# Tracing side-chain changes at a nanobody–redoxin interface

The surface covered by this nanobody belongs to a redoxin domain-containing protein from Rheinheimera. It consists largely of loops, bordered by short stretches of helix, and combines an exposed tryptophan and aliphatic side chains with both acidic and basic residues.

Target sequence: MRYWITATLFLLGALIYAANHLGFFAPSFAAIRGTEIETIALKDLNGDSKAFSQLYGDETVIYFFASWCAPCYHSLSEIESVRNSHQLSIRFLAVALDDDVEAVKNMVHKVNYTGETWIASSQVLQQRKFGNERRAIPYTIKLNKHNEIIESKYRIKKPQWSEILVNGTAL

Starting nanobody: EVQLVESGGGLVQPGGSLRLSCAASGGTFISSPIGWFRQAPGKEREFVAAISRKEGLTAYADSVKGRFTISADNSKNTAYLQMNSLKPEDTAVYYCAKRKGFGRFDWGQGTLVTVSS

Predicted structure:
Amino acid sequence: MRYWITATLFLLGALIYAANHLGFFAPSFAAIRGTEIETIALKDLNGDSKAFSQLYGDETVIYFFASWCAPCYHSLSEIESVRNSHQLSIRFLAVALDDDVEAVKNMVHKVNYTGETWIASSQVLQQRKFGNERRAIPYTIKLNKHNEIIESKYRIKKPQWSEILVNGTAL
Amino acid sequence: EVQLVESGGGLVQPGGSLRLSCAASGGTFISSPIGWFRQAPGKEREFVAAISRKEGLTAYADSVKGRFTISADNSKNTAYLQMNSLKPEDTAVYYCAKRKGFGRFDWGQGTLVTVSS
Repeated sequence: MRYWITATLFLLGALIYAANHLGFFAPSFAAIRGTEIETIALKDLNGDSKAFSQLYGDETVIYFFASWCAPCYHSLSEIESVRNSHQLSIRFLAVALDDDVEAVKNMVHKVNYTGETWIASSQVLQQRKFGNERRAIPYTIKLNKHNEIIESKYRIKKPQWSEILVNGTAL
Repeated sequence: EVQLVESGGGLVQPGGSLRLSCAASGGTFISSPIGWFRQAPGKEREFVAAISRKEGLTAYADSVKGRFTISADNSKNTAYLQMNSLKPEDTAVYYCAKRKGFGRFDWGQGTLVTVSS
């Protein structure tokens, strides 16, 4: 009787491990909160390699967007307005989840956004690493000075961008 | 070249549901983002939702979040917009669009959705 219970628990554990290894269990934001942001392939708009390790030592807000995301235009425009009117207390980084570099360049130029912009390769599973459970954009995370993910939010409106970037308020 | 044909519009009562379809022909339905826009009488065309199968991502206008769901079926070369909890404010001609460049789109002919008691 006990060996059947032990064998069942072992088989269940092996199934859970296999499912997790194959990516069937995307971690929730709660599960990744407080962990270091995972490395992904990144480039800037000129094609130069970038890495999240370069953010270490800075509190950073990362804004994930794409050139085809119309609501993302509003946030970038609002953020540029804040950057032009104030000295920021926190680093802001825009990351395009988009393979069309020219479309990204055209988007940031259209809204006159001059801030730091990186491009991630279009790898479907990468968003699971950052707690984007809905696989939706725009999506924002906040890193502490040790590159640990501490907050996330899908929707940030104009008054909140100023509070976040100038006053260091939570997302 | 690529032709987009919308269908599924009609008259529905507030709180009702409709599913719009956008069938593509004359090209591959593929790696480009596909979106839905709408235009109410006397207003400018506005973004509703978009999907990129390549990136596995969606985006929605704030006015439709939680009520509308965009999807695509590559085997049928068709994108869908499931519209739930419809409101009179959702009354518009709905256009399917495929991006062909920054700010440039191939447009369908549109399908009318009327939400009225």

Every structure here was computed, and every verdict on binding came from a prediction of the interface, not from an experiment. Residues are numbered sequentially along each chain, without an antibody numbering scheme. A script chose the changes, all in the binder, and each variant was compared with the working design, meaning the best one so far.

## K54S and G103E

The binder's Lys54, in CDR2, formed a salt bridge with target Asp99, while Gly103, in CDR3, had no steady partner. With serine and glutamate in their places, computed binding went down sharply. The variant could not be placed reliably on the target and was dropped. Losing the salt bridge may have mattered in this setting.

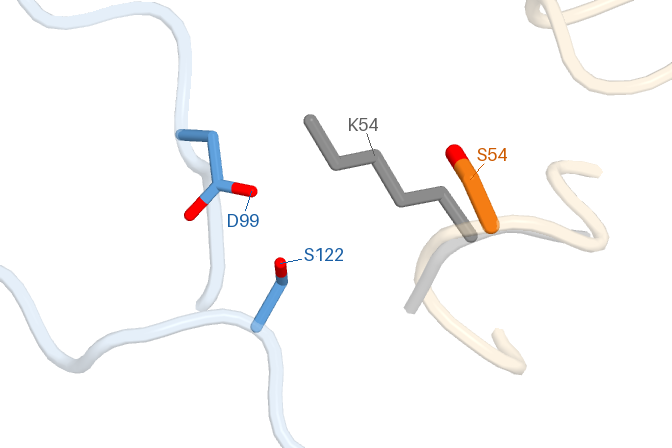
K54S, overlaid on the earlier pose near target Asp99 and Ser122, with the old side chain in gray, the new one in orange and target residues in blue. Each close-up shows one of several predicted models, with close polar atoms joined by dashes; a bond that most other predictions lack is treated as absent in the text.

## L57F and R99K

Leu57 of CDR2 nestled among the target's Trp68, Leu97, Arg135 and Ile137, and Arg99 of CDR3 hydrogen-bonded to target Ser67. The variant was predicted to bind far more weakly, with no dependable binding arrangement. Phenylalanine may have been too bulky for the leucine's niche, or lysine a poor substitute for arginine's hydrogen bonding.

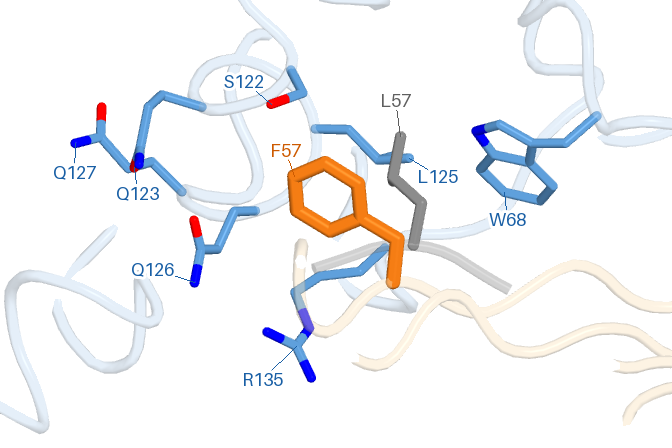
L57F among target residues including Trp68, Leu125 and Arg135.

## G56S and L57Q

These changes replaced CDR2's Gly56, which only grazed target Arg135, and its well-enclosed neighbour Leu57. The modelled interface deteriorated severely, leaving the binder's position uncertain. Glutamine would bring a polar amide into largely hydrophobic surroundings, and serine might restrict a turn that relied on glycine's flexibility.

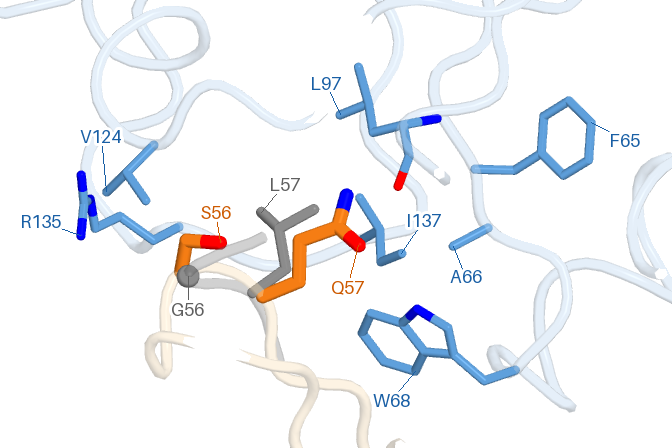
L57Q and G56S, overlaid on the earlier pose near target Trp68, Leu97, Arg135 and Ile137.

## S52V and A59V

Two small CDR2 residues became valine: Ser52, which lay against target Trp68, and Ala59, which met target Cys69 and Ile137. The pair was expected to hurt binding greatly, and no trustworthy complex emerged. Where surfaces already fit closely, a branched side chain may simply push them apart.

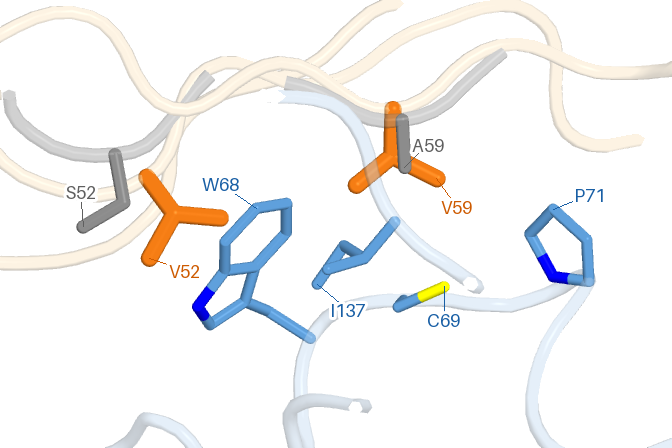
A59V and S52V, overlaid on the earlier pose beside target Trp68, Cys69, Pro71 and Ile137.

## A50T and L57I

Both Ala50 and Leu57 of CDR2 touched the target's Trp68. Threonine and isoleucine at these positions were predicted to weaken binding substantially, and the model settled on no clear placement. Both branch right beside the backbone, which may have crowded the tryptophan. Isoleucine matches leucine in size, but it need not fit the same space.

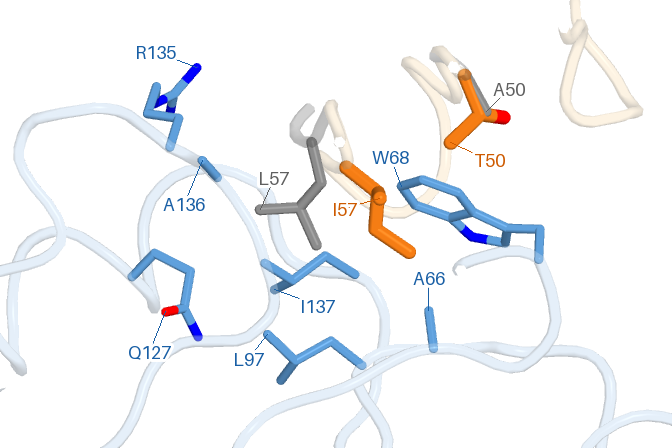
L57I and A50T, overlaid on the earlier pose near target Trp68, Leu97, Arg135 and Ile137.

## P33L and L57F

Pro33 was CDR1's contact with target Trp68, a ring that binder Leu57 also touched. Computed binding fell steeply, without a credible docking arrangement. This repeat of L57F added suspicion that the ring fitted poorly, although removing proline's backbone constraint could also have been responsible.

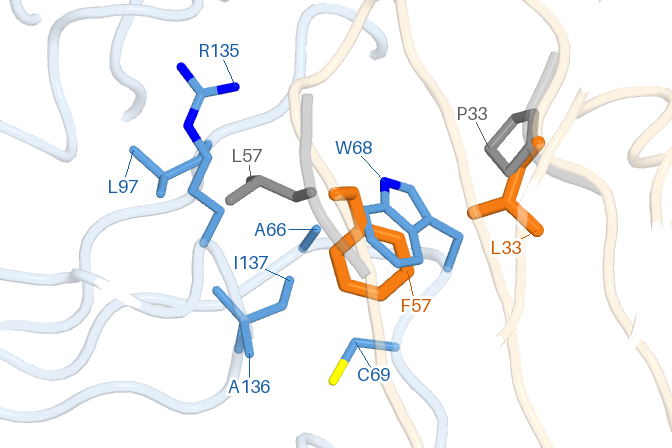
L57F and P33L, overlaid on the earlier pose around target Trp68, Leu97 and Ile137.

## G56A and A59N

In CDR2, Gly56 brushed target Arg135, and Ala59 sat against target Cys69 and Ile137. Enlarging both was predicted to make binding much weaker, and the resulting contacts were too uncertain to read. Asparagine may have been too large and polar for that nonpolar spot, or the loop may have needed its glycine.

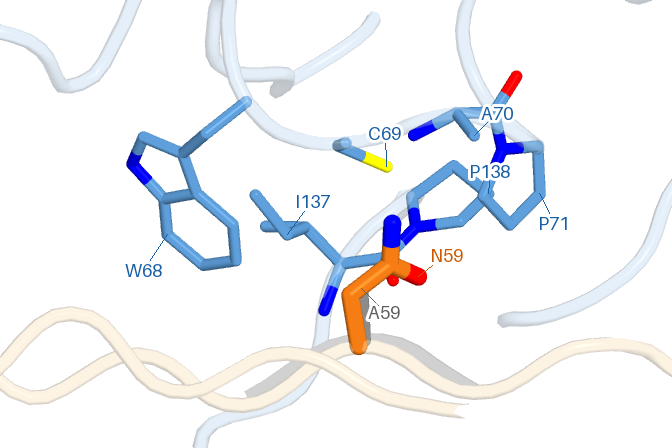
A59N, overlaid on the earlier pose near target Cys69, Pro71 and Ile137.

## A50T and R99Y

This variant altered the binder's Ala50, beside target Trp68, and Arg99, the hydrogen-bond partner of target Ser67. The modelled interface deteriorated badly, with no reliable structure for the complex. A50T had now featured in two losses, so crowding by threonine was plausible, and the tyrosine's own effect remained unknown.

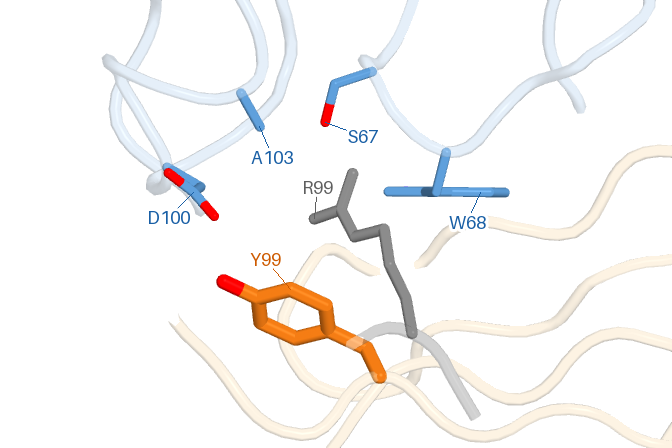
R99Y, overlaid on the earlier pose near target Ser67, Trp68, Asp100 and Ala103.

## S52V and E55L

Binder Ser52 touched target Trp68, while Glu55 of CDR2 lay against target Asp98, its negative charge close to both that residue and target Asp99. Together the changes were expected to hurt considerably, and the binder found no convincing position. Removing charge repulsion would ordinarily be favourable, so valine at 52 was the likelier culprit. The starting nanobody remained the working design.

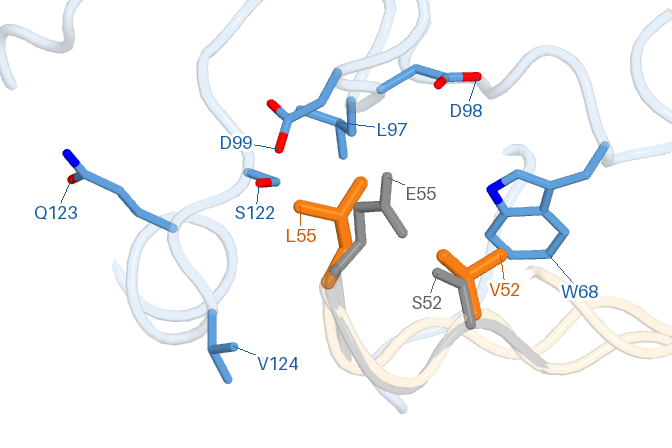
E55L and S52V, overlaid on the earlier pose near target Trp68, Leu97, Asp98 and Asp99.

## E55L and R99Y

Here the binder exchanged Glu55, next to the target's acidic pair, and Arg99, bonded to target Ser67. The variant was predicted to bind more tightly and became the working design.

Leu55 reached the target's Trp68, Leu97, Asp98, Ser122 and Leu125, and Tyr99 rested against target Trp68. Nearby, binder Phe102 gained target Glu102 and Ala103 but left Lys110, while binder Lys54 kept its salt bridge to target Asp99 with less direct packing. Leucine probably relieved repulsion while covering a hydrophobic patch, and tyrosine added an aromatic neighbour for the tryptophan. Their shares cannot be separated, but their earlier losses now pointed toward A50T and S52V.

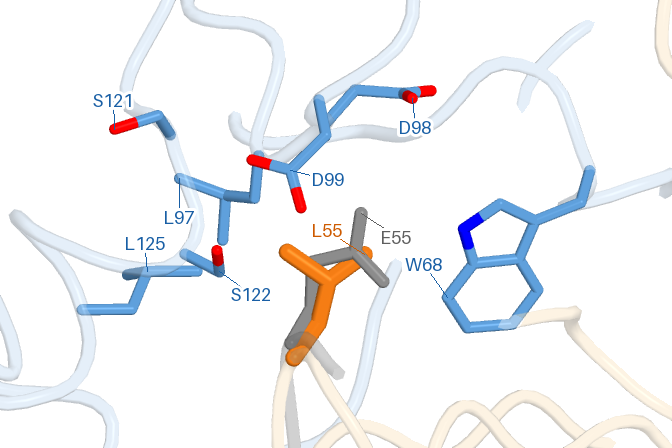
E55L among target Trp68, Leu97, Asp98, Asp99, Ser122 and Leu125.

## S52R and L55G

The binder's Ser52 touched target Trp68, and its new Leu55 covered the patch around target Leu97 and Leu125. With arginine and glycine there, computed binding went down, so the working design stood.

Arg52 kept the tryptophan contact and formed a salt bridge with target Asp99, but binder Lys54 lost its own bridge to that residue. Gly55 made a backbone hydrogen bond to target Arg135. Trading one salt bridge for another probably did little to repay the lost leucine packing.

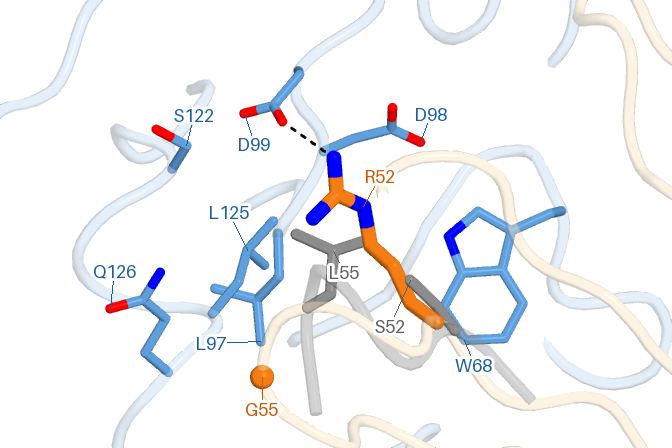
L55G and S52R near target Trp68, Leu97, Asp99 and Leu125.

## P33R and T58V

Binder Pro33 lay on target Trp68, and Thr58 of CDR2 formed backbone-to-backbone hydrogen bonds with target Arg135 and Ile137. This combination was predicted to weaken binding greatly and was set aside.

Arg33 still touched the tryptophan, and Val58 kept the backbone bonds while adding contact with target Ala136. However, binder Leu55 slipped away from target Leu97 and Asp98. That shift may have contributed, but the contacts do not fully explain so large a loss.

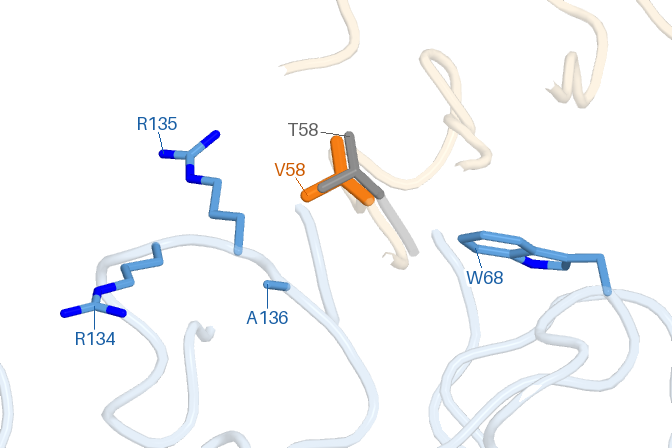
T58V beside target Trp68, Arg134, Arg135 and Ala136.

## S52A and L55E

Binder Ser52, against target Trp68, became alanine, and Leu55 on the hydrophobic patch reverted to glutamate. The modelled interface deteriorated markedly.

Ala52 retained the tryptophan contact, whereas Glu55 gave up the leucine's packing and placed its charge near target Asp99. Binder Leu57 also lost touch with target Arg135. Despite some new contacts elsewhere, the result supported a preference for leucine at 55, though the missing serine hydroxyl may also have counted.

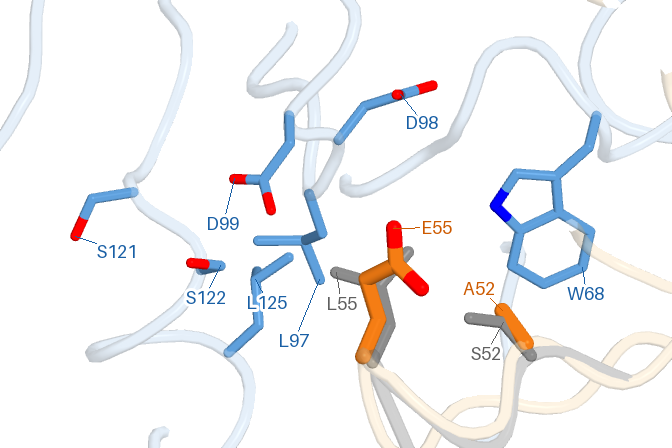
L55E and S52A near target Trp68, Leu97, Asp98, Asp99 and Leu125.

## L55K and G101K

Lysine replaced both the binder's well-packed Leu55 and CDR3's Gly101, which just skimmed target Asp100. The variant was predicted to bind much more weakly and could not be positioned with any certainty. Although both sites were near acidic target residues, opposite charge was not enough. Lysine may have suited the hydrophobic patch poorly, or CDR3 may have needed its glycine.

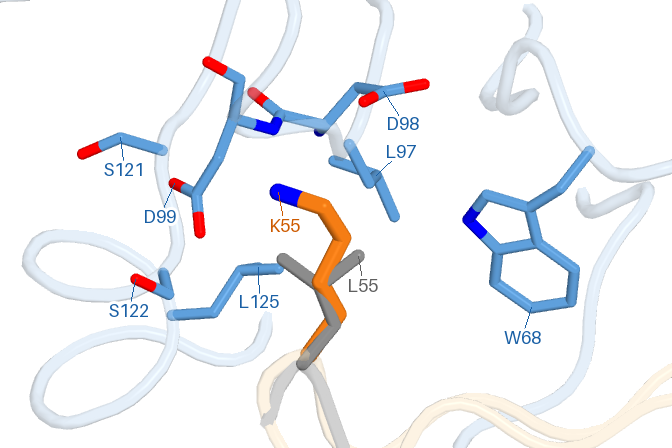
L55K, overlaid on the earlier pose near target Leu97, Asp98, Asp99 and Leu125.

## S52I and Y99N

The binder's Ser52 and Tyr99 both bordered target Trp68. Changing them to isoleucine and asparagine sent computed binding far down, with no dependable complex. Isoleucine, like valine, may have been too wide close to the backbone, while asparagine could not supply tyrosine's broad aromatic surface.

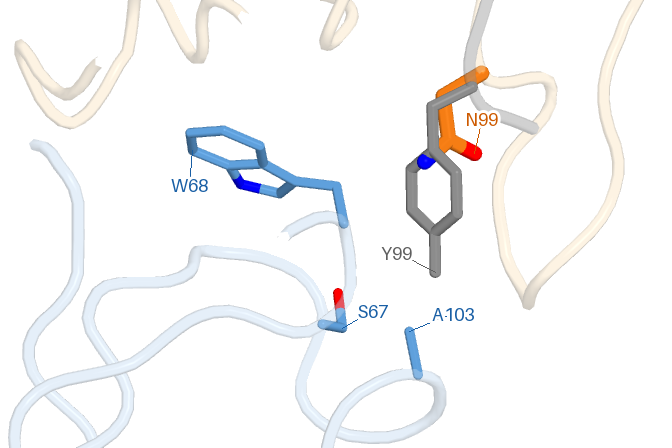
Y99N, overlaid on the earlier pose near target Ser67, Trp68 and Ala103.

## L55D and L57G

This variant replaced two CDR2 leucines, both in contact with target Trp68 and Leu97. Their removal was expected to hurt binding severely, and it was not kept.

Asp55 touched target Ser122, Leu125 and Gln126 but neither Trp68 nor Leu97. Gly57 made only glancing contact with target Trp68, Leu125 and Arg135. The likely cost was the loss of much of the interface's hydrophobic centre.

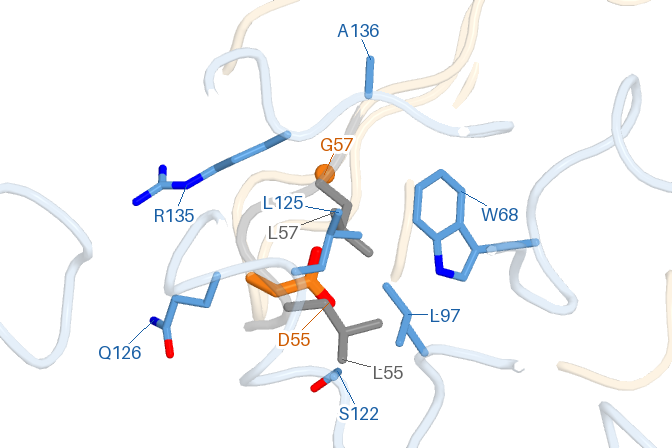
L55D and L57G near target Trp68, Leu97, Leu125, Gln126 and Arg135.

## K54S and G103E, with Leu55 and Tyr99 present

In the working design, binder Lys54 bridged to target Asp99 and touched target Ser122, while Gly103 lay at the fringe of target Lys110. The modelled interface improved, and both changes were carried forward.

Ser54 only brushed the lysine's former partners, but Glu103 lay along target Lys110 and formed a salt bridge with it. Binder Phe102 left target Glu102 and picked up Met107 and Lys110, and binder Tyr99 gained a hydrogen bond to the backbone of target Trp68.

The same pair had been strongly unfavourable in the starting nanobody. Perhaps Lys54 was needed there to offset the binder's acidic Glu55, and became dispensable once Leu55 and Tyr99 were present. A change's effect can depend on its neighbours.

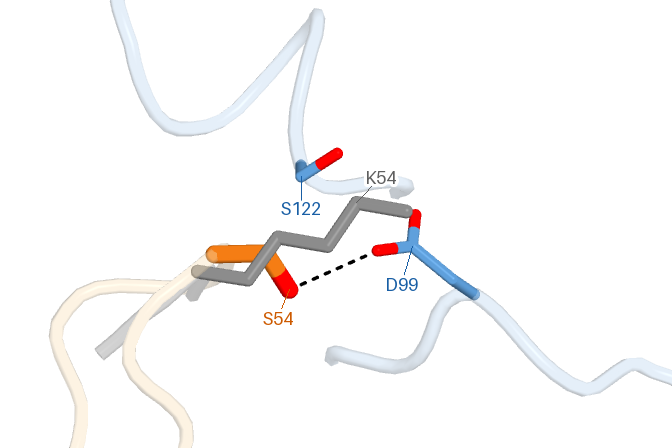
K54S beside target Asp99 and Ser122.

## A59V and F102Y

Binder Ala59 met target Cys69 and Ile137, and Phe102 of CDR3 lay among the target's helical residues Tyr73, Ala103, Asn106, Met107 and Lys110. Valine and tyrosine were predicted to weaken binding drastically, leaving no reliable placement, and were discarded. Valine may again have crowded position 59, or the added hydroxyl may have lacked room or a partner.

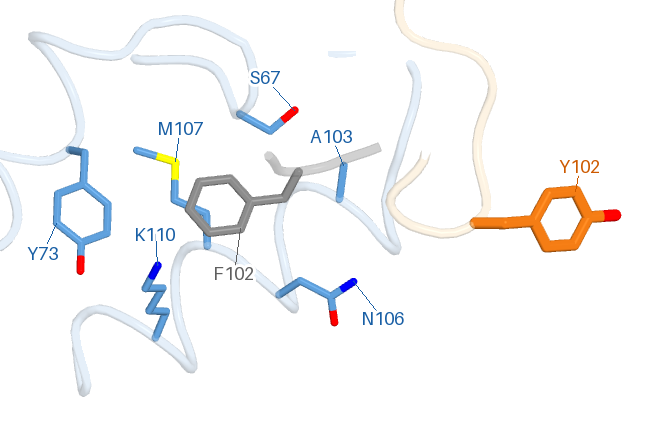
F102Y, overlaid on the earlier pose among target Tyr73, Ala103, Asn106, Met107 and Lys110.

## The resulting design

The best design overall carried K54S, E55L, R99Y and G103E. It was predicted to bind far more tightly than the starting nanobody, and its interface was modelled with confidence.

Final nanobody: EVQLVESGGGLVQPGGSLRLSCAASGGTFISSPIGWFRQAPGKEREFVAAISRSLGLTAYADSVKGRFTISADNSKNTAYLQMNSLKPEDTAVYYCAKYKGFERFDWGQGTLVTVSS

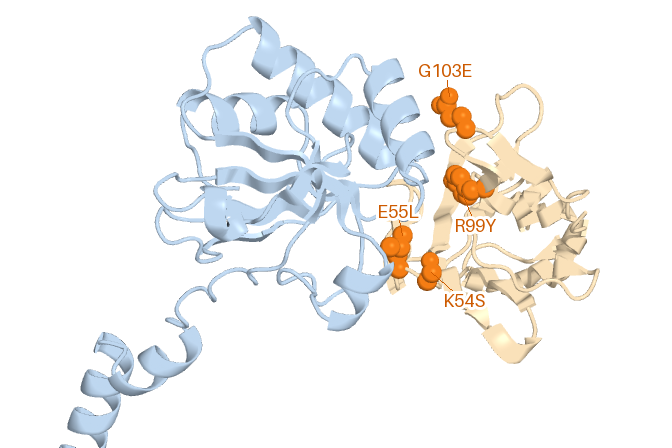
The whole final complex, with the target in pale blue, the binder in pale orange and side chains that differ from the start as orange spheres.

## What this target wants from a binder

The predictions favoured a close fit around target Trp68: compact Pro33, Ala50 and Ser52 on the binder, aromatic Tyr99, and leucines at 55 and 57 extending onto target Leu97. Beside them, binder Thr58 paired its backbone with target Arg135 and Ile137, and the small Ala59 fitted against target Cys69 and Ile137.

Farther out, the favoured design placed Phe102 on the target's helices and framework Phe47 on target Ala70 and Pro71. Its acidic residues faced basic ones, with binder Glu103 bridging to target Lys110 and binder Asp62 to target Arg155, despite the like charge of binder Lys65 nearby. Serine at 54 was favoured only alongside Leu55, Tyr99 and Glu103.

The predictions argued against charge at binder position 55, branched side chains at 50, 52 and 59, and replacing Gly56 or Leu57. Because every variant carried paired changes, these preferences are inferences from recurring patterns, and whether any design really binds remains unknown.